The starting design is an 86-residue helical minibinder that lays its first and third helices against a rhodanese-like domain-containing protein from Hymenobacter. All structures and changes in binding described here come from computer prediction, and none has been measured in the laboratory.

Target sequence: MVVLDVRTPEEFSTGHLRGAQNLNFRDPNFPSLLAGLDTTKTYVLYCASGNRSGKASVLMQEKGFRKLVNAGAYKDLKAAGVKTE

Starting design: SEETFYEMFYDVNLFFEIIYVRLKKESPKAQRAVEKLVKIANKIFKKARLRGGELTERERRILERIWERIVRIYQRAQKEAEERNQ

In silico complex, binder last:
Amino acid sequence: MVVLDVRTPEEFSTGHLRGAQNLNFRDPNFPSLLAGLDTTKTYVLYCASGNRSGKASVLMQEKGFRKLVNAGAYKDLKAAGVKTE
Amino acid sequence: SEETFYEMFYDVNLFFEIIYVRLKKESPKAQRAVEKLVKIANKIFKKARLRGGELTERERRILERIWERIVRIYQRAQKEAEERNQ
Repeated sequence: MVVLDVRTPEEFSTGHLRGAQNLNFRDPNFPSLLAGLDTTKTYVLYCASGNRSGKASVLMQEKGFRKLVNAGAYKDLKAAGVKTE
Repeated sequence: SEETFYEMFYDVNLFFEIIYVRLKKESPKAQRAVEKLVKIANKIFKKARLRGGELTERERRILERIWERIVRIYQRAQKEAEERNQ
């Protein structure tokens, strides 16, 4: 399982889920960055509101990823007690 | 191996923590189904830990099936929630 934080690097640096990998959805190269990912793994995506992670999930489905979970907003995950760093 | 055990243990429990927030709000039925599967997975992990922290091949396959079912339950609950909001 891989946890993807699809927020900007600035947002990521202010706090993120423990062990999350940052993959900036707003990067023009985001589709190309997906080519380095193992399509057989489960990916759990979150962002600030859930909007970017939803859009990223759709794009990843188009690229052949099948085990995708939109986990929604970072603030809700943090408030629920998911560990951050 | 012991590393594989800890990876699967952390993945299942972290995944449940992450999805619990949305499941509780969107589908209490789906949340209960996932909770049951996580309890089954944790019983397997407990038995393996008592044996020194190695999973058998059969236990690994069962945990993989549980994992896939949890993902599918969550995806279905999300799709149904989106359909209700259309």

Helix 1 covers a mostly hydrophobic surface. Binder residues D11, L14 and F15 gather around the target's M1, with D11 hydrogen bonding to its backbone and F15 also reaching target strand residues V44 and V69. Further along, binder I18 rests on target V44, L77 and V82, and binder V21 on target A80. Binder R22 lies against target A71 and hydrogen bonds to the backbone of target N70.

Helix 3 makes more polar contacts. Its W67 touches target M1 and hydrogen bonds to target T42, while its E68 forms a salt bridge with target K67. Binder Y74, which lies on target V69, and binder Q78 both hydrogen bond to the target backbone at N70, and binder Q75 does so at R66 and L68.

## I18N and R22K

With the binder mutations I18N and R22K, the modelled interaction gets weaker than in the starting design. Asparagine puts a polar amide where isoleucine meets target V44, L77 and V82, and lysine may be less able than arginine to reach the backbone of target N70. Either could be costly, but the variant has no reliable placement on the target, and the two effects cannot be separated.

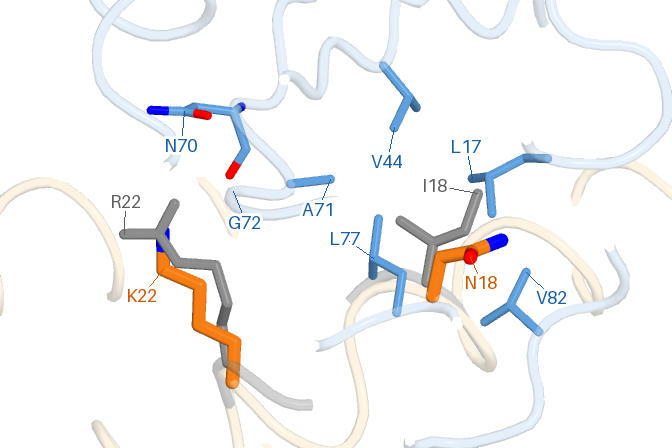
I18N and R22K laid onto the earlier design's pose, with old side chains in gray, new ones in orange and target residues, including V44, N70, L77 and V82, in blue. Here and below, any dashes link polar atoms that lie close in one sampled model; the text follows the consensus of the predictions, so the two can differ.

## L14F and I18R

The variant combining L14F with I18R is predicted to bind more weakly than the starting design. It enlarges the side chain beside target M1 and brings a charge to the hydrophobic patch around target V44. Burying arginine there is a plausible penalty, although the new contacts are uncertain and the phenylalanine may share the blame.

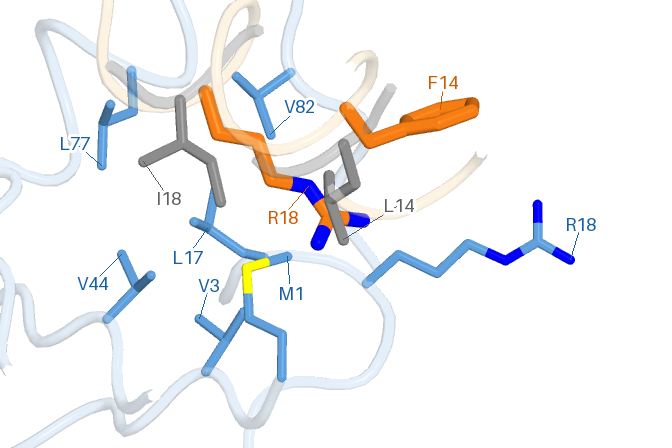
L14F and I18R near target M1, V3, V44, L77 and V82.

## E17Y

E17Y weakens the modelled interaction relative to the starting design. The original glutamate only grazes target V82, and the tyrosine variant cannot be placed with confidence, so the contacts do not explain the loss.

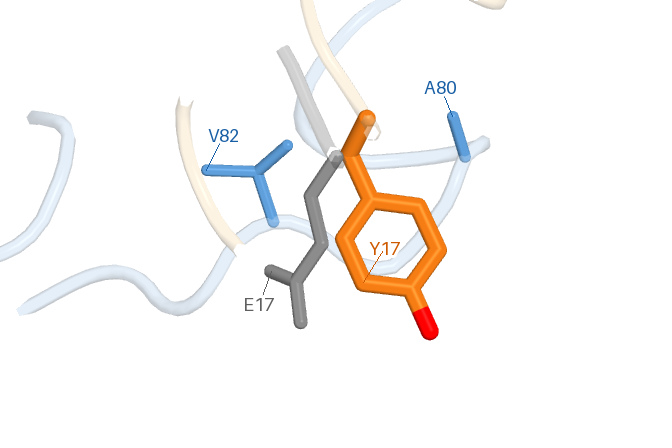
E17Y beside target A80 and V82.

## Q78L

The Q78L variant is predicted to bind more tightly and becomes the best design so far. Leucine gives up glutamine's hydrogen bond to the backbone of target N70 and hardly touches that residue, so the bond appears dispensable. The new contacts arise on helix 1, where V21 meets target D76 and L77, and binder K25 forms a salt bridge with target D76. The benefit may therefore come from a small change in how the whole binder sits.

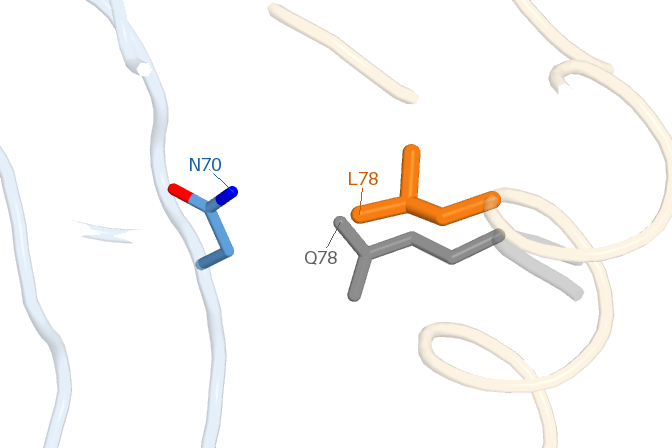
Q78L beside target N70.

## R22L

Adding R22L to the Q78L design makes the modelled interaction much weaker. In that design, the arginine hydrogen bonds to the backbone of target N70 and lies along the target loop at A71 and G72. A leucine side chain is shorter and cannot donate a hydrogen bond, which may be why no dependable bound arrangement emerges.

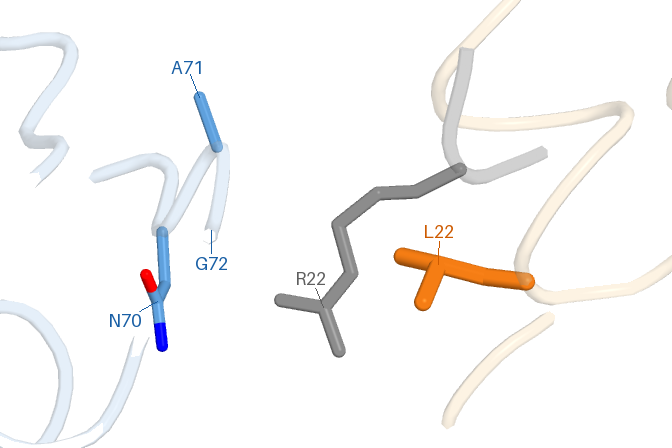
R22L with target N70, A71 and G72.

## R22K and V71T

Together, R22K and V71T give much weaker predicted binding than the best design so far. Lysine keeps the positive charge near target N70 but lacks arginine's broad, flat hydrogen-bonding group. Threonine adds a hydroxyl where binder V71 leans on target K67. The resulting complex is uncertain, and neither mutation can be singled out.

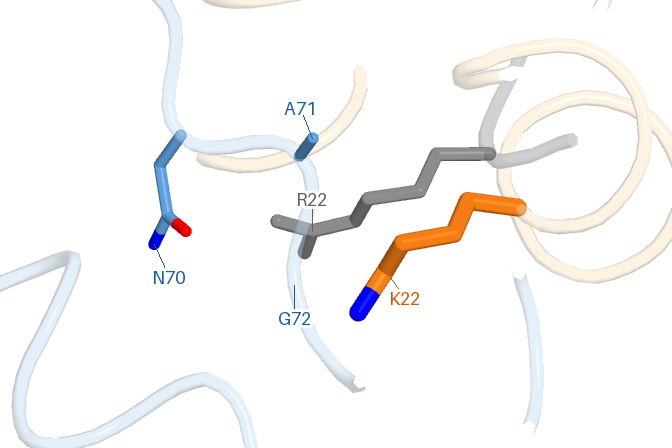
R22K with target N70, A71 and G72.

## E17V and K25H

The pair E17V and K25H is predicted to bind far more weakly than the Q78L design. There, binder E17 rests on target V82 and binder K25 pairs with target D76. Histidine, shorter and mostly uncharged, would probably lose that salt bridge, while valine removes a negative charge and suits a helix less well. Without a trustworthy model of the complex, both explanations remain open.

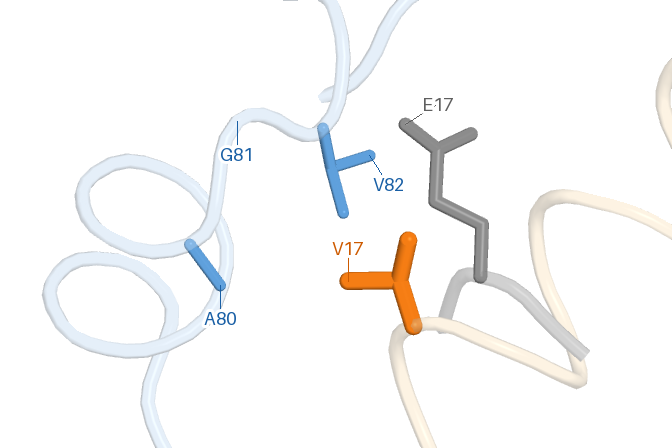
E17V near target A80, G81 and V82.

## R22V

With R22V alone, the modelled interaction gets much weaker, and the binder's position becomes uncertain. Valine is probably too short to cover target A71 and G72, and its side chain cannot bond to the backbone of target N70. Taken with R22L, this suggests that the site needs arginine's reach and polar tip.

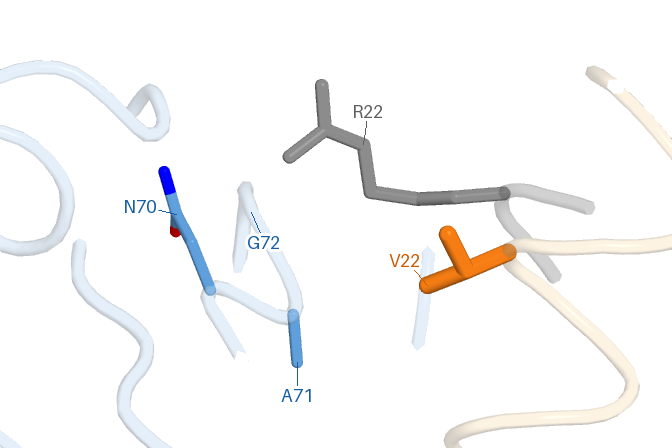
R22V with target N70, A71 and G72.

## F15L and E26Y

Introducing F15L with E26Y greatly weakens predicted binding. Leucine shrinks a side chain that spans target M1, V44 and V69, while tyrosine replaces a glutamate with no lasting target contact. The variant yields no reliable structure of the complex, and this comparison alone cannot assign the loss to either position.

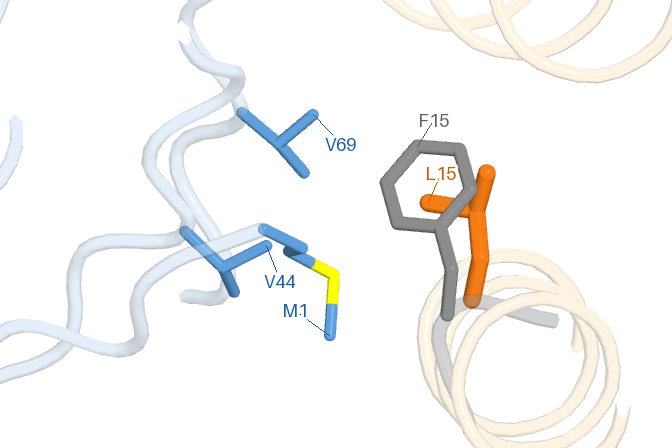
F15L among target M1, V44 and V69.

## L14M

The L14M variant is predicted to bind much more weakly than the best design so far. Binder L14 sits against target M1, and methionine is similarly hydrophobic but unbranched and more flexible. Leucine's shape may matter here, though the new contacts are too uncertain to explain so large an effect.

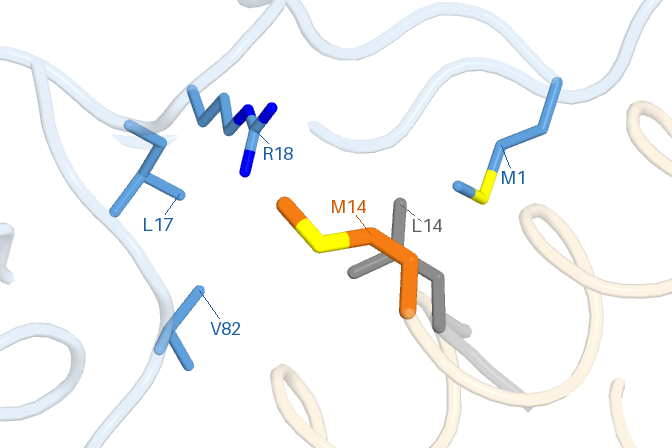
L14M with target M1, L17, R18 and V82.

## F15L

When F15L is made alone in the Q78L design, the modelled interaction gets stronger, and the mutation is carried forward. Leucine keeps the contacts with target M1 and V69 but no longer reaches V44. Binder V71 gains a contact with target V69, whereas binder V21 loses target D76 and L77, and binder R22 loses target A71.

This mixed exchange does not clearly explain the gain, although a smaller side chain may let helix 3 settle against the target strand. The result does point to E26Y as the damaging mutation in the earlier pair, since the two variants differ only there.

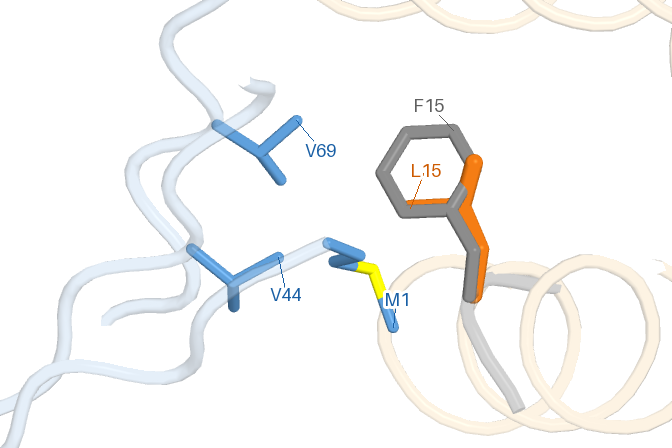
F15L among target M1, V44 and V69.

## E26K

In the design now carrying F15L and Q78L, E26K makes predicted binding much weaker. Binder E26 has no persistent partner on the target, and the variant cannot be positioned reliably, so contacts offer no explanation. Both lysine and tyrosine remove a negative charge here, which hints at a role in overall electrostatics or within the binder itself.

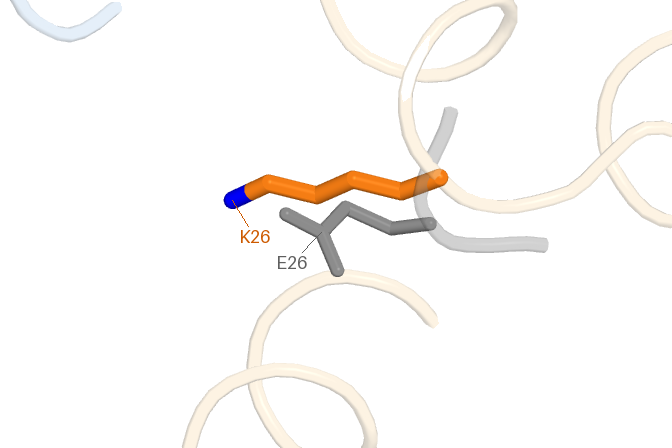
E26K, with no target residue close enough to be drawn.

## E17K

The modelled interaction gets far weaker with E17K. The glutamate lies against target V82, and lysine could in principle offer a similar stretch of hydrocarbon. The reversed charge is thus the likelier cause, although no well-defined complex is available to confirm it.

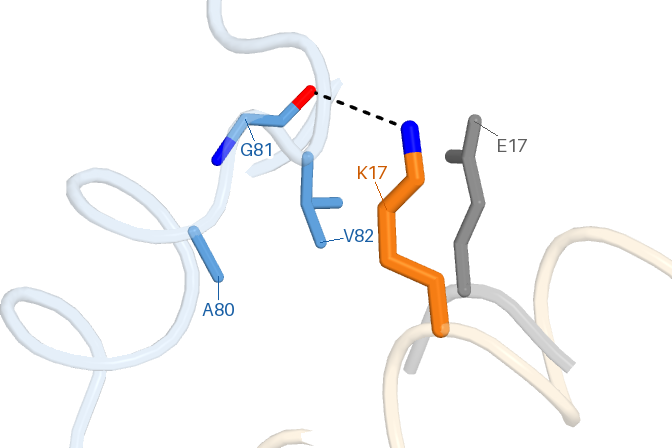
E17K near target A80, G81 and V82.

## I19Q

The I19Q variant is predicted to bind much more weakly than the best design so far. Isoleucine only brushes target V69, too slight a contact to account for the result, and the glutamine's contacts are unresolved. One possibility is that a polar group disturbs packing between the binder's own helices.

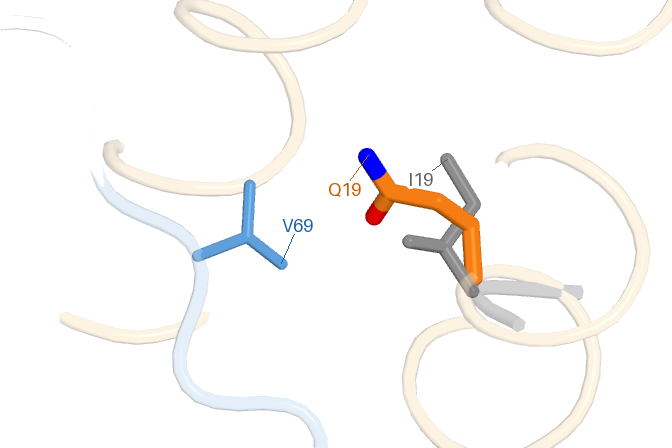
I19Q beside target V69.

## D11Y

D11Y sharply weakens the modelled interaction. The small aspartate fits against target M1 and hydrogen bonds to its backbone. A bulky, uncharged ring is unlikely to reproduce that geometry, which may explain why the variant finds no convincing position on the target.

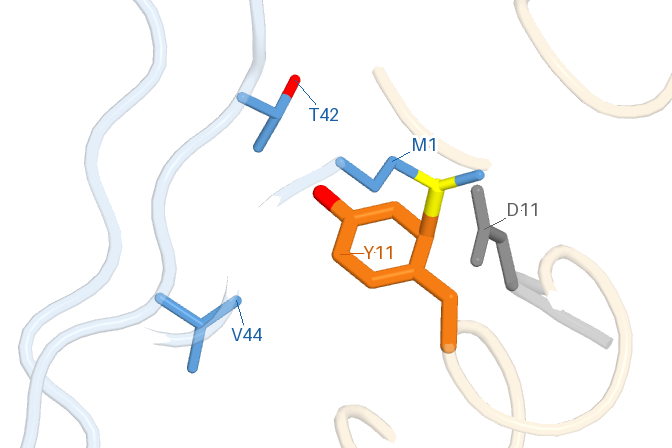
D11Y with target M1, T42 and V44.

## V71I and L78E

With V71I and L78E, the binder is predicted to bind more tightly, and both mutations join F15L in the best design so far. Valine at binder position 71 touches target V69, whereas the larger isoleucine lies against target T42 and K67. Leucine at position 78 has by now settled against target N70, which the glutamate only skims. On helix 1, V21 regains target D76 and L77, and R22 regains target A71.

Isoleucine may fill its space better, and glutamate may suit a position with little target contact. Because they arrive together, neither can take the credit alone.

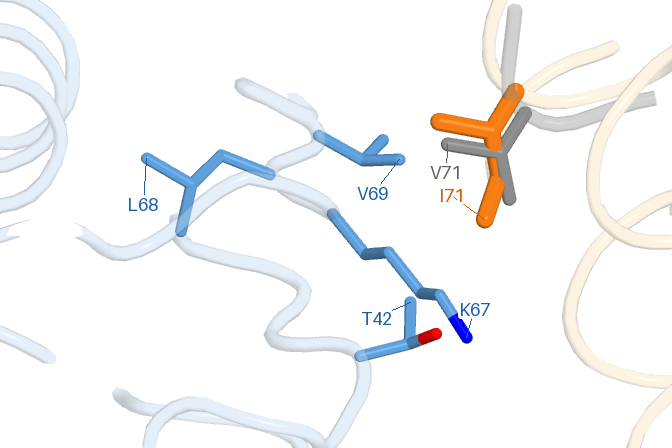
V71I with target T42, K67, L68 and V69.

## E17Q

E17Q makes the modelled interaction weaker than in this updated design. Glutamine preserves the contact with target V82, but binder V21 loses target D76 and L77. Since glutamine is nearly the same size as glutamate, the result suggests that negative charge matters here, consistent with the tyrosine, valine and lysine variants.

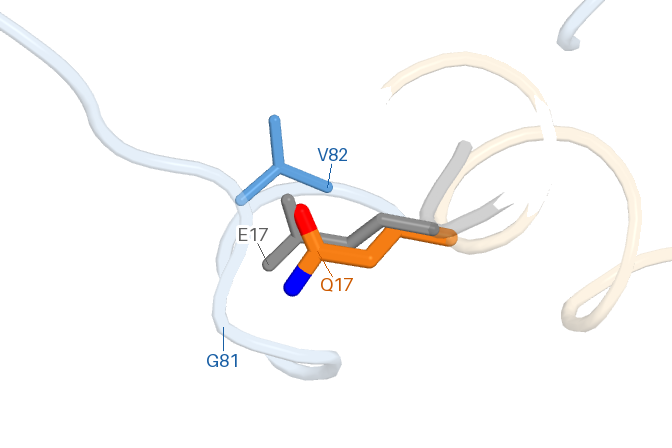
E17Q beside target G81 and V82.

## Q75Y

Predicted binding is much weaker with Q75Y. Glutamine's amide bonds to the target backbone at both R66 and L68, whereas tyrosine rests on L68 and keeps only that bond. Binder I18 gains target A71, but binder E17, V21 and I71 lose target V82, D76 and K67, respectively. The ring appears both to break a paired backbone interaction and to shift the binder.

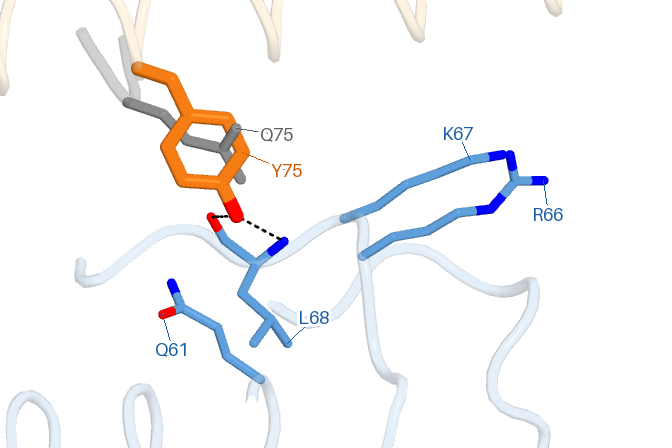
Q75Y with target Q61, R66, K67 and L68.

## I71L

The I71L variant is predicted to bind far more weakly than the best design so far. Leucine still touches target T42 and K67, and binder I18 gains target A71. However, binder Q75 loses its hydrogen bond to the backbone of target L68, and binder E17 parts from target V82. Moving the side chain's branch point may displace Q75, one helical turn away, so that a similar residue with the same neighbours supports the interface less well.

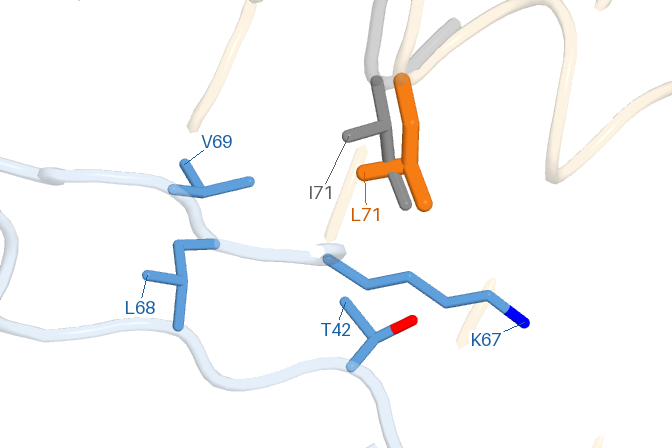
I71L with target T42, K67, L68 and V69.

## The resulting design and what the target favors

The best design overall differs from the start by F15L, V71I and Q78E, the last reached by way of leucine. It is predicted to bind much more tightly than the starting design, and its interface is modelled with confidence.

Final design: SEETFYEMFYDVNLLFEIIYVRLKKESPKAQRAVEKLVKIANKIFKKARLRGGELTERERRILERIWERIIRIYQRAEKEAEERNQ

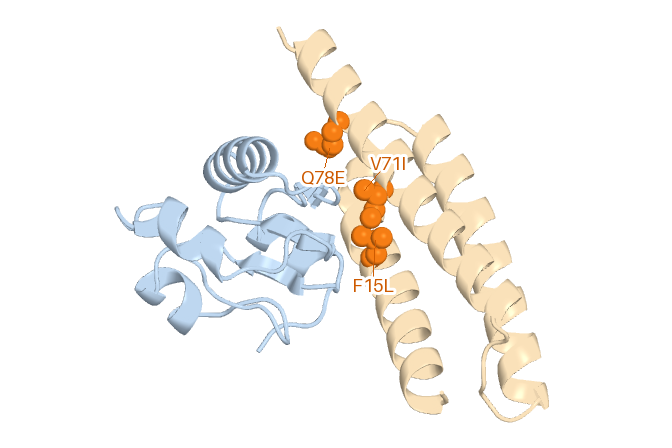
The whole final complex, with the target in pale blue, the binder in pale orange and the side chains changed by F15L, V71I and Q78E as orange spheres.

The predictions favor a binder that covers the target's hydrophobic surface with closely fitted side chains. Leucines at binder positions 14 and 15 and tryptophan at 67 surround target M1. Binder I18 covers target V44 and V82, binder V21 meets target D76 and L77, and binder I71 fits against target T42 and K67. Shape appears to matter alongside hydrophobicity, since leucine is preferred to methionine at 14 and to phenylalanine at 15, while isoleucine is preferred to leucine at 71.

Around these contacts, the predictions favor polar side chains that hydrogen bond to the target's backbone: binder D11 to M1, binder R22 to N70, and binder Q75 to R66 and L68. Binder Y74 also bonds to target N70, and binder E68 pairs with target K67, although these two, like W67, are not tested by mutation. Binder position 78 does not need its original hydrogen bond.

The predictions disfavor tyrosine at binder positions 11 and 75, shorter hydrophobic residues at 22 and glutamine at 19. Polar or charged residues at 18 also look unfavorable, though that evidence comes only from paired mutations. The binder's glutamates at 17 and 26 are best retained, because every replacement tried weakens the modelled interaction despite their limited or absent contact with the target.